The starting design is a nanobody (VHH) of 120 residues, modelled against a mostly helical face of FliS, a flagellar secretion chaperone from Vibrio. Every structure and every binding outcome here is a computed prediction, and none comes from an experiment.

Target sequence: MNSKFSKYRRNQLSELQGQSKFQLVARLYTEMIRRLERCEYLYSNKLSFTSNDFFKGKSESLGKVIQISQYLIETSDSSADEEISMLFIKMYSYIYQNAKLANNSLDADALRRAKAMAIKLPEVWETIPQDKRF

Starting binder sequence: QVQLQESGGGLVQPGGSLRLSCTASESNLILIRMGWYRQISGKERELVARIGGLSGTTDYSDSVKGRFTITRDNTKNTVYLQMNSLKRGDTAVYYCNALLFYEGEVYNIWGQGTQVTVSS

Predicted starting complex, target first:
């Protein structure tokens, strides 16, 4: 009796096959925002962590933001619509730059700037007509 | 504000070599990609080679693969195009192009162009 297992596997494959680049990008935005919020939590609660745990947590969270924003910059350059791609590359580059600043220091303003821009990404992304989504 | 400084063109015989360079004029920028396009007389500008400023990933047109090599020096915001085994069909104006982030904006910037002439 493997009907239940086959349904589970079929749902997994359907989800993977149904995911567009648009849906993958949206998930990457959510992950960046989550990591930036984690970093804010660390900054606001620094005394609740050992120095080692605080800096490890900060570097892991901001390192992921840097990695994701770099990936998004590099993959958006091949977009068919230059004006739309340059808008998103600008937003991603802003996040990248400020995440690096925050990672290299305890610059809370850089962290705030990176988060403020990252929060805008899903909103702007949802305004893109489906036939122009890259 | 940000400008590209090109050098290295000239006249060379078939089978010869040239090295082009291109430098972005400012510091405190993110170099997203940089590379070379060429315009053969009577044709549209075409990609020759480019390199990712963050990843270092290279992309070459089929007509130059194995003969041209693009490299970068991120400490100087400079890319180089080593052109070996030059052919008469490589004669063109070569333009440096950069996509970069500077002072909150993204710029797609072109150099002035440098003539490469392959002739015997």
């Amino acid at each position: 009796m493997n009907s239940k297992f086959s349904k589970y596997r079929r749902n997994q494959l359907s989800e993977l096959q149904g995911q567009s680049k648009f849906q993958l990008v949206a998930r990457l935005y959510t992950e960046m925002i989550r990591r930036l919020e984690r970093c804010e939590y660390l900054y606001s609660n620094k005394l609740s962590f050992t120095s080692n745990d605080f800096f490890k947590g900060k570097s892991e969270s901001l390192g992921k933001v840097i990695q994701i924003s770099q990936y998004l910059i590099e993959t958006s350059d091949s977009s068919a619509d230059e004006e739309i791609s340059m808008l998103f590359i600008k937003m991603y580059s802003y996040i990248y730059q400020n995440a690096k600043l925050a990672n290299n220091s305890l610059d809370a303003d850089a962290l705030r700037r990176a988060k403020a821009m990252a929060i805008k990404l899903p909103e702007v992304w949802e305004t893109i007509p489906q036939d122009k989504r890259f | 504000q940000v400008q590209l400084q090109e050098s290295g063109g000239g006249l060379v015989q078939p089978g010869g070599s040239l090295r082009l360079s291109c430098t972005a004029s400012e510091s405190n920028l993110i170099l997203i990609r940089m590379g070379w396009y060429r315009q053969i007389s009577g044709k549209e500008r075409e990609l020759v080679a480019r390199i990712g400023g963050l990843s270092g990933t290279t992309d070459y047109s089929d007509s130059v693969k194995g003969r041209f090599t693009i490299t970068r020096d991120n400490t100087k915001n400079t890319v180089y195009l080593q052109m070996n085994s030059l052919k008469r069909g490589d004669t063109a104006v070569y333009y440096c192009n950069a996509l970069l982030f500077y002072e909150g904006e993204v710029y797609n910037i072109w150099g002035q162009g440098t003539q490469v002439t392959v002739s015997s």

Residues are numbered sequentially along each chain, not by an antibody scheme. All three binder loops reach the target. In CDR1, I30 rests against the target's S93 and Y96, I32 meets its I73, and R33 forms a salt bridge with its loop residue D77. In CDR2, L54 lies across the target's Q70, I73 and Y96, while S55 hydrogen bonds to the target's E74 through both backbone and side chain. In CDR3, F101 covers the target's K90, S93 and Y94, V106 sits against its M86, I89 and K90, and E105 pairs with the charge of that same lysine. This design is the current lead at the outset, and each mutant is built on whichever design leads at the time.

F101L is predicted to weaken binding sharply. The binder's F101 lays a flat ring over the target's K90, S93 and Y94, and with leucine there the complex can no longer be modelled reliably. Leucine keeps the hydrophobic character, so the loss suggests that this CDR3 position needs the breadth of a ring. The edit is dropped.

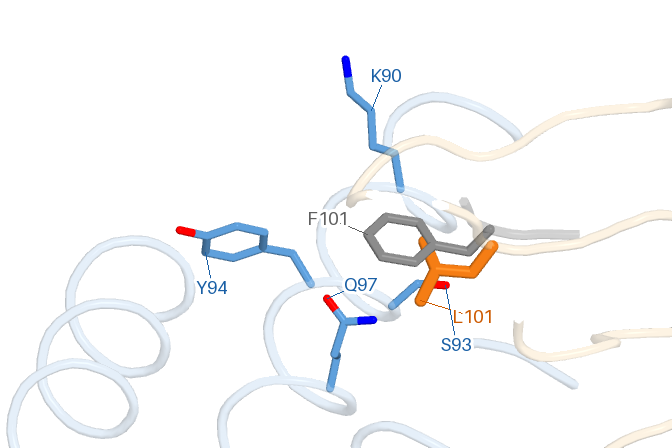
F101L laid onto the earlier design's pose near the target's K90, S93, Y94 and Q97, with the old side chain gray, the new one orange and target residues blue. The close-ups each come from a single predicted structure, whose polar contacts are dashed; only those that persist from model to model count as bonds in the text.

Given G104Q, the mutant is expected to fall far short of the current lead. The binder's G104, in CDR3, only grazes the target's K90, and the glutamine mutant has no dependable placement on the target. So faint a contact does not explain so large a loss. G104 stays.

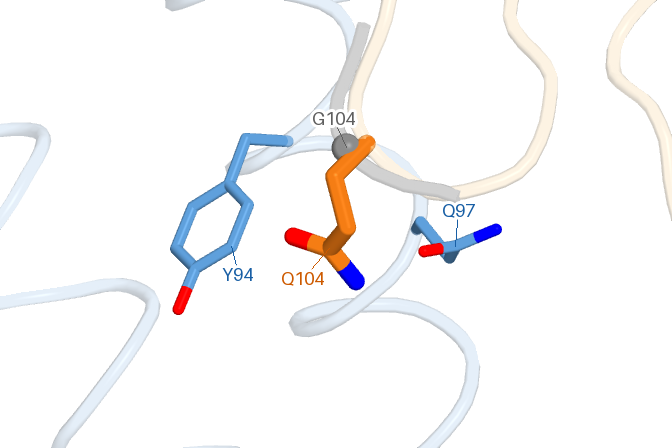
G104Q, shown with the target's Y94 and Q97.

For the F101Q mutant, we'd expect binding to be much weaker than the current lead's. The ring that covers the target's K90, S93 and Y94 gives way to a flexible polar chain, and the binding mode becomes uncertain. With leucine and glutamine both faring badly, the missing aromatic surface is a likely common cause. F101 stays.

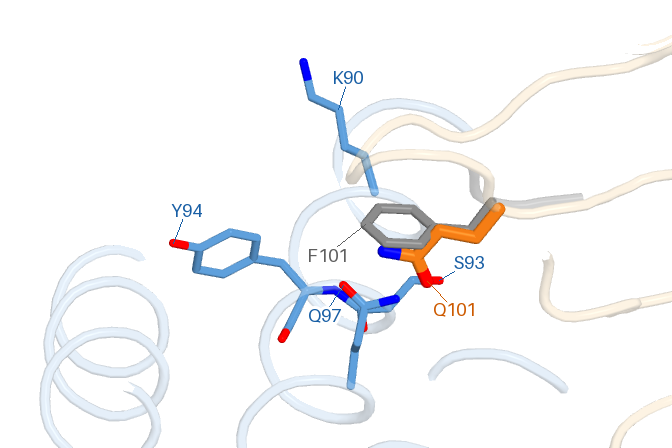
F101Q laid onto the earlier design's pose, beside the target's K90, S93, Y94 and Q97.

The short version for L54N: likely much worse binding. The binder's L54 fills a patch made by the target's Q70, I73 and Y96, and no trustworthy complex emerges with asparagine in its place. A short amide is probably a poor partner for the nonpolar surfaces of isoleucine and tyrosine. The edit is discarded.

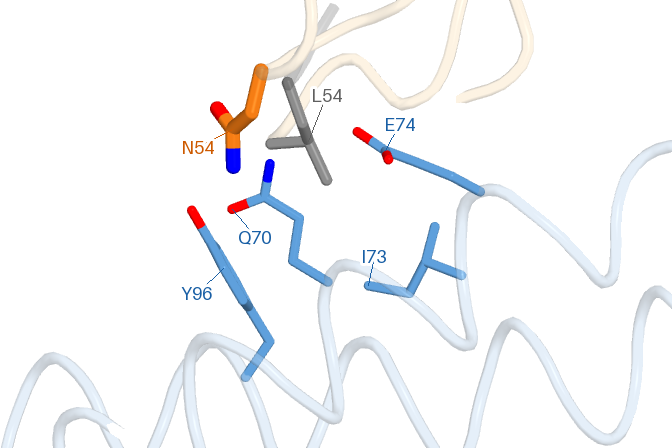
L54N laid onto the earlier design's pose, with the target's Q70, I73, E74 and Y96.

After G52N, the binder is predicted to hold the target far more loosely than the current lead does. Its G52, in CDR2, has no consistent contact with the target, and the mutant cannot be placed with confidence. With no old contact to lose and no new one to inspect, the cause remains open. The lead is unchanged.

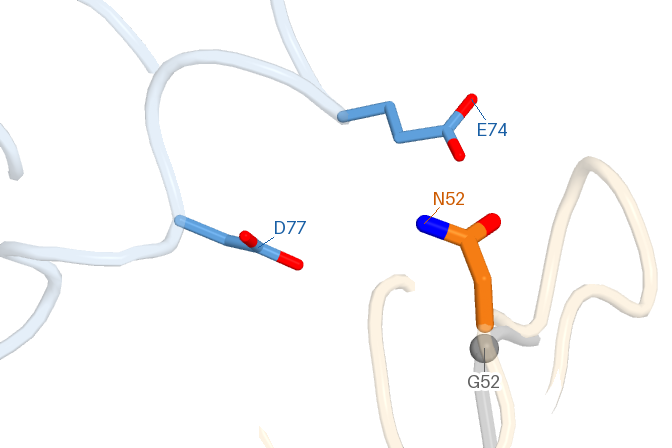
G52N, shown with the target's E74 and D77.

Introducing L54V into the binder greatly decreases its predicted affinity. Leucine's contacts with the target's Q70, I73 and Y96 give way to an unresolved binding mode. Valine is nonpolar but shorter and branched close to the backbone, which suggests that reach matters here as well as hydrophobicity. The edit is not kept.

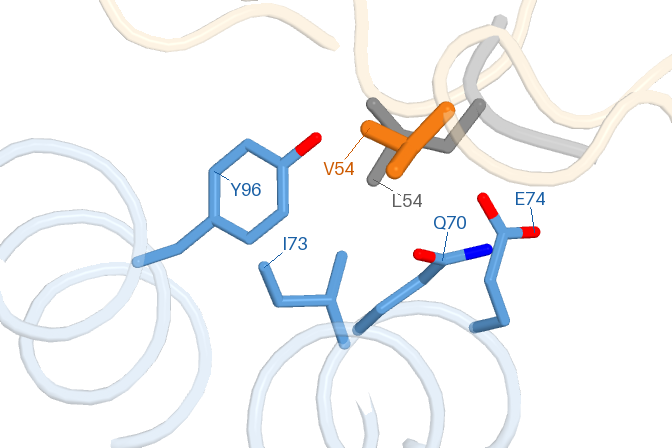
L54V, shown with the target's Q70, I73, E74 and Y96.

R33L weakens predicted binding by a wide margin. The binder's R33 lies against the target's D77 and forms a salt bridge with it, whereas the leucine mutant settles into no reliable position. Leucine cannot answer a carboxylate with either charge or hydrogen bonds, so the ion pair probably helps anchor CDR1. R33 stays.

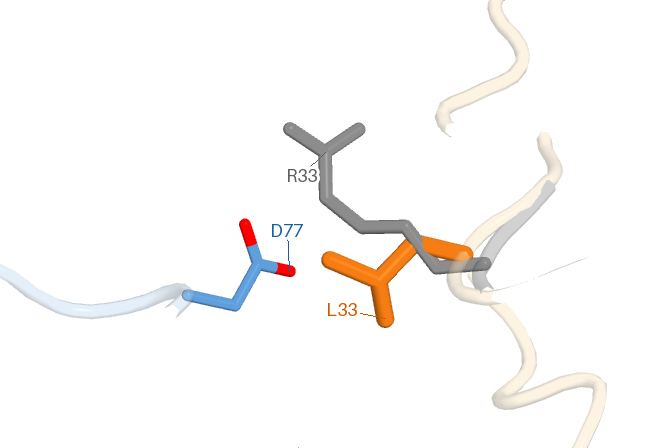
R33L laid onto the earlier design's pose, next to the target's D77.

Given L54F, the mutant is expected to surpass the current lead in binding. Phenylalanine keeps leucine's contacts with the target's Q70, I73 and Y96 and extends them to E74. Together with the asparagine and valine results, this points to a patch that rewards a large nonpolar side chain. L54F is carried forward, and this mutant becomes the current lead.

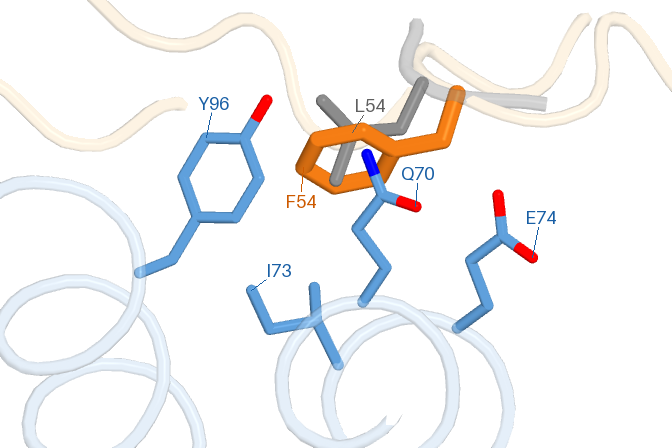
L54F, shown with the target's Q70, I73, E74 and Y96.

For the G104A mutant, we'd expect binding to be far weaker than the current lead's. The binder's alanine brushes the target's K90 just as lightly as glycine does, so the contacts do not account for the drop. An effect on the shape of CDR3 is possible, since glycine allows backbone angles that other residues resist, but nothing here establishes it. G104 stays.

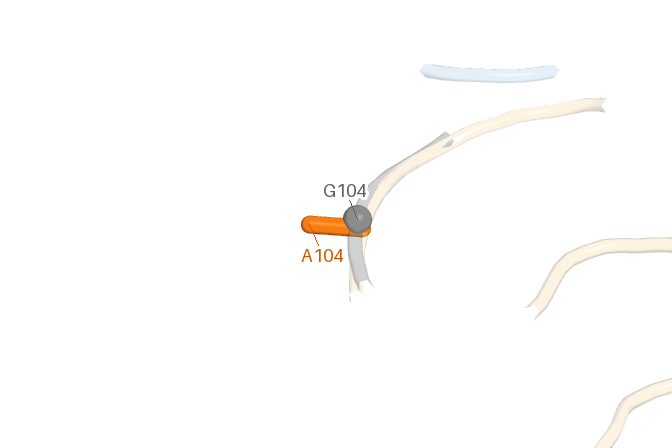
G104A, with no target residue close enough to be drawn.

The short version for G104Q, now on the lead that carries L54F: likely much worse binding. Glycine's glancing contact with the target's K90 again gives way to a complex that cannot be modelled reliably. The phenylalanine in CDR2 does not make glutamine tolerable here, and the edit is dropped.

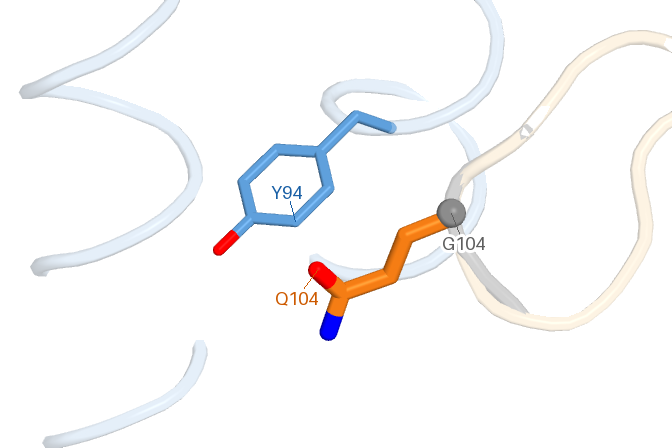
G104Q in the L54F background, shown with the target's Y94.

After F101Y, the binder is predicted to hold the target more tightly than the current lead does. Tyrosine keeps the contacts with the target's K90 and S93 but loses the one with Y94, so the contacts alone do not explain the gain. Unlike leucine and glutamine, it preserves the ring, and its hydroxyl may suit these partly polar surroundings, although no new hydrogen bond appears. F101Y joins L54F in the current lead.

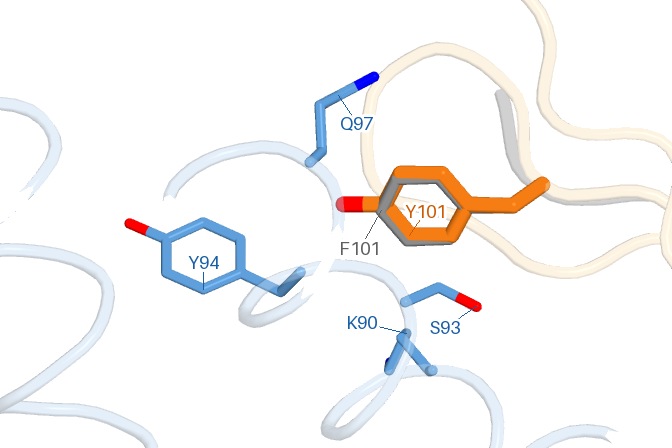
F101Y, shown with the target's K90, S93, Y94 and Q97.

Introducing I30L into the binder decreases its predicted affinity. Both isomers rest against the target's Y96, and the differences appear elsewhere. The binder's Y101 gains contact with the target's Q97, but the hydrogen bonds from the binder's F54 backbone and S55 to the target's E74 disappear. The altered branching in CDR1 may shift the binder enough to loosen CDR2, a reminder that a conservative edit can act at a distance. I30 stays.

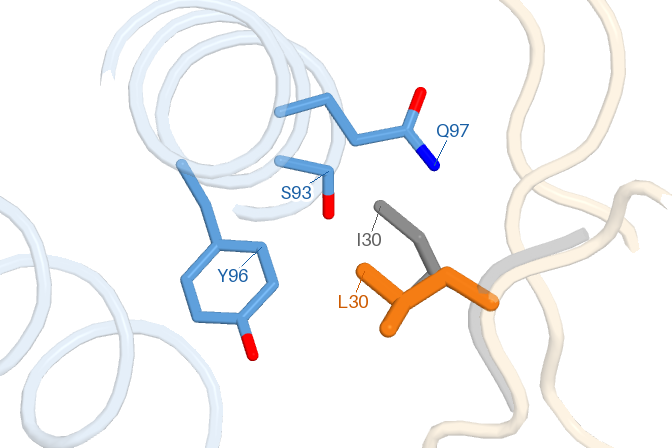
I30L, shown with the target's S93, Y96 and Q97.

G52R is predicted to strengthen binding. In the current lead, the binder's G52 only skims the target's E74. Arginine lies against both E74 and D77 and forms a salt bridge with D77, which is also the partner of the binder's R33. A long, positively charged side chain suits this acidic patch, offering reach and charge that the earlier asparagine lacks. G52R is carried forward with L54F and F101Y.

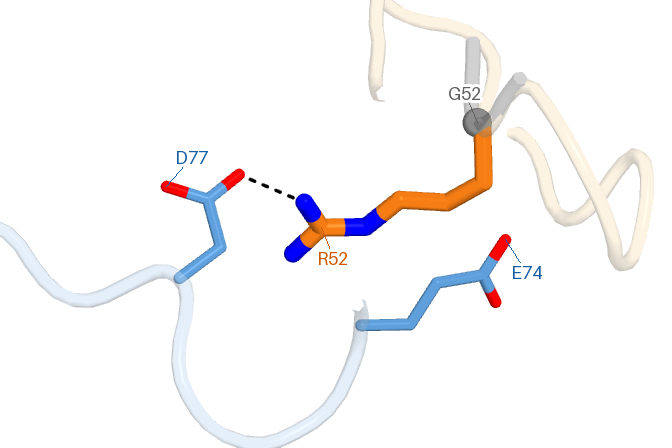
G52R, shown with the target's E74 and D77.

Given N108H, the mutant is expected to roughly equal the current lead in binding. The binder's N108, in CDR3, makes only marginal contact with the target's E82 and M86, while histidine hydrogen bonds to E82. That bond brings no clear benefit, perhaps because water competes for it at the edge of the interface. The edit is not adopted.

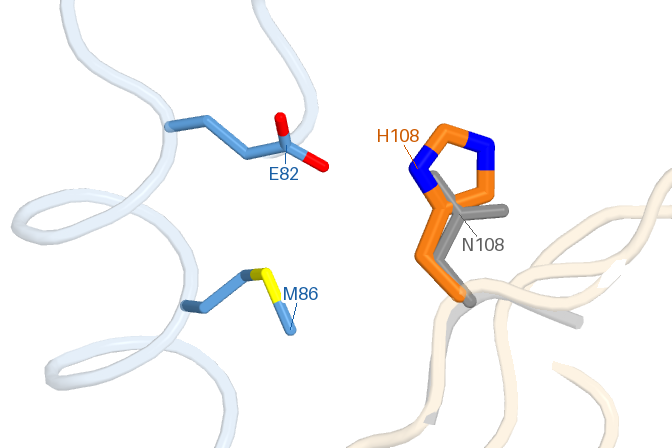
N108H, shown with the target's E82 and M86.

For the G104D mutant, we'd expect binding to be on par with the current lead's. Glycine's slight touch on the target's K90 is replaced by aspartate resting against the target's Y94. Glycine is therefore not indispensable in this lead. The new contact may offset a cost to the loop, but alanine and glutamine were tried before F101Y and G52R entered, so the tolerance could come from the background as well as from aspartate. G104 stays.

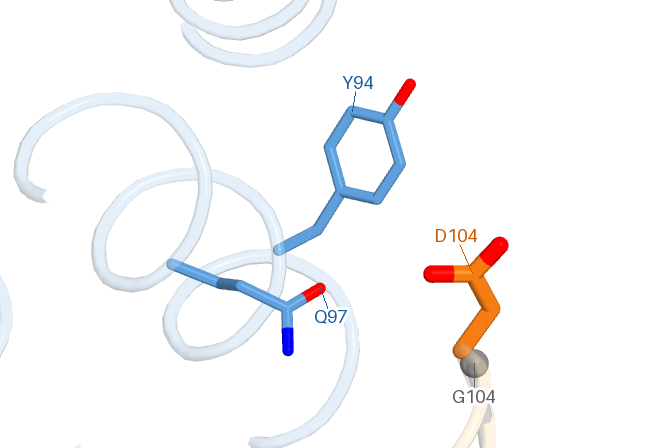
G104D, shown with the target's Y94 and Q97.

The short version for R52I: likely much worse binding. The binder's isoleucine still lies against the target's E74, but the contact and salt bridge with D77 are gone. This supports the inference that position 52 needs length and positive charge, and that nonpolar bulk beside acidic residues is no substitute. R52 stays.

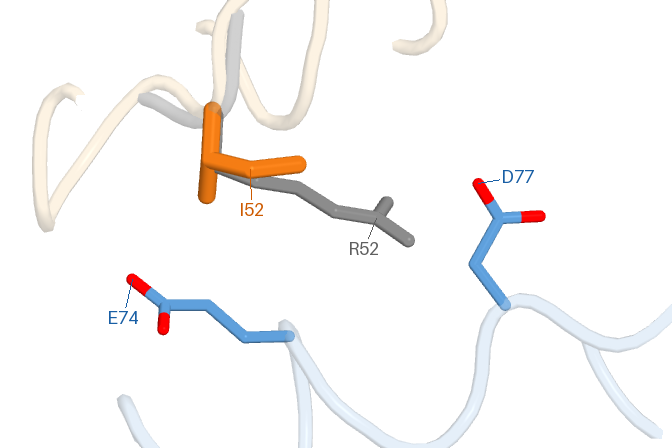
R52I, shown with the target's E74 and D77.

The best design overall is G52R+L54F+F101Y. It is predicted to bind far better than the starting design, and its interface is modelled with confidence.

Final binder sequence: QVQLQESGGGLVQPGGSLRLSCTASESNLILIRMGWYRQISGKERELVARIRGFSGTTDYSDSVKGRFTITRDNTKNTVYLQMNSLKRGDTAVYYCNALLYYEGEVYNIWGQGTQVTVSS

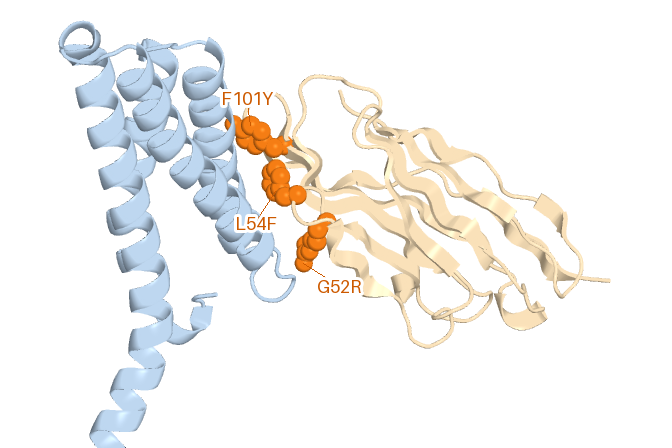
The whole final complex, with the target pale blue, the binder pale orange and the side chains that differ from the start as orange spheres.

The predictions favor a binder that meets the target's acidic E74 and D77 with positive charge and hydrogen bonds. The binder's R33 and R52 both pair with D77, while S55 and the F54 backbone bond to E74. They also favor aromatic rings at binder positions 54 and 101: phenylalanine across the target's Q70, I73, E74 and Y96, and tyrosine over its K90 and S93. Isoleucine is preferred to leucine at binder position 30, against the target's Y96. The rest of the modelled interface was never varied: the binder's I32 meets I73, L99 meets M86, V106 covers M86, I89 and K90, and E105 forms a salt bridge with K90.

The predictions disfavor swapping either arginine for an aliphatic residue, placing asparagine at 52, or using smaller, nonaromatic side chains at 54 and 101. They also disfavor edits that cost CDR2 its hydrogen bonds to the target's E74. At binder position 104, glycine is the safest choice, with aspartate tolerated in the final background and alanine and glutamine costly where tried. An added contact, as with D104 or H108, does not by itself improve predicted binding.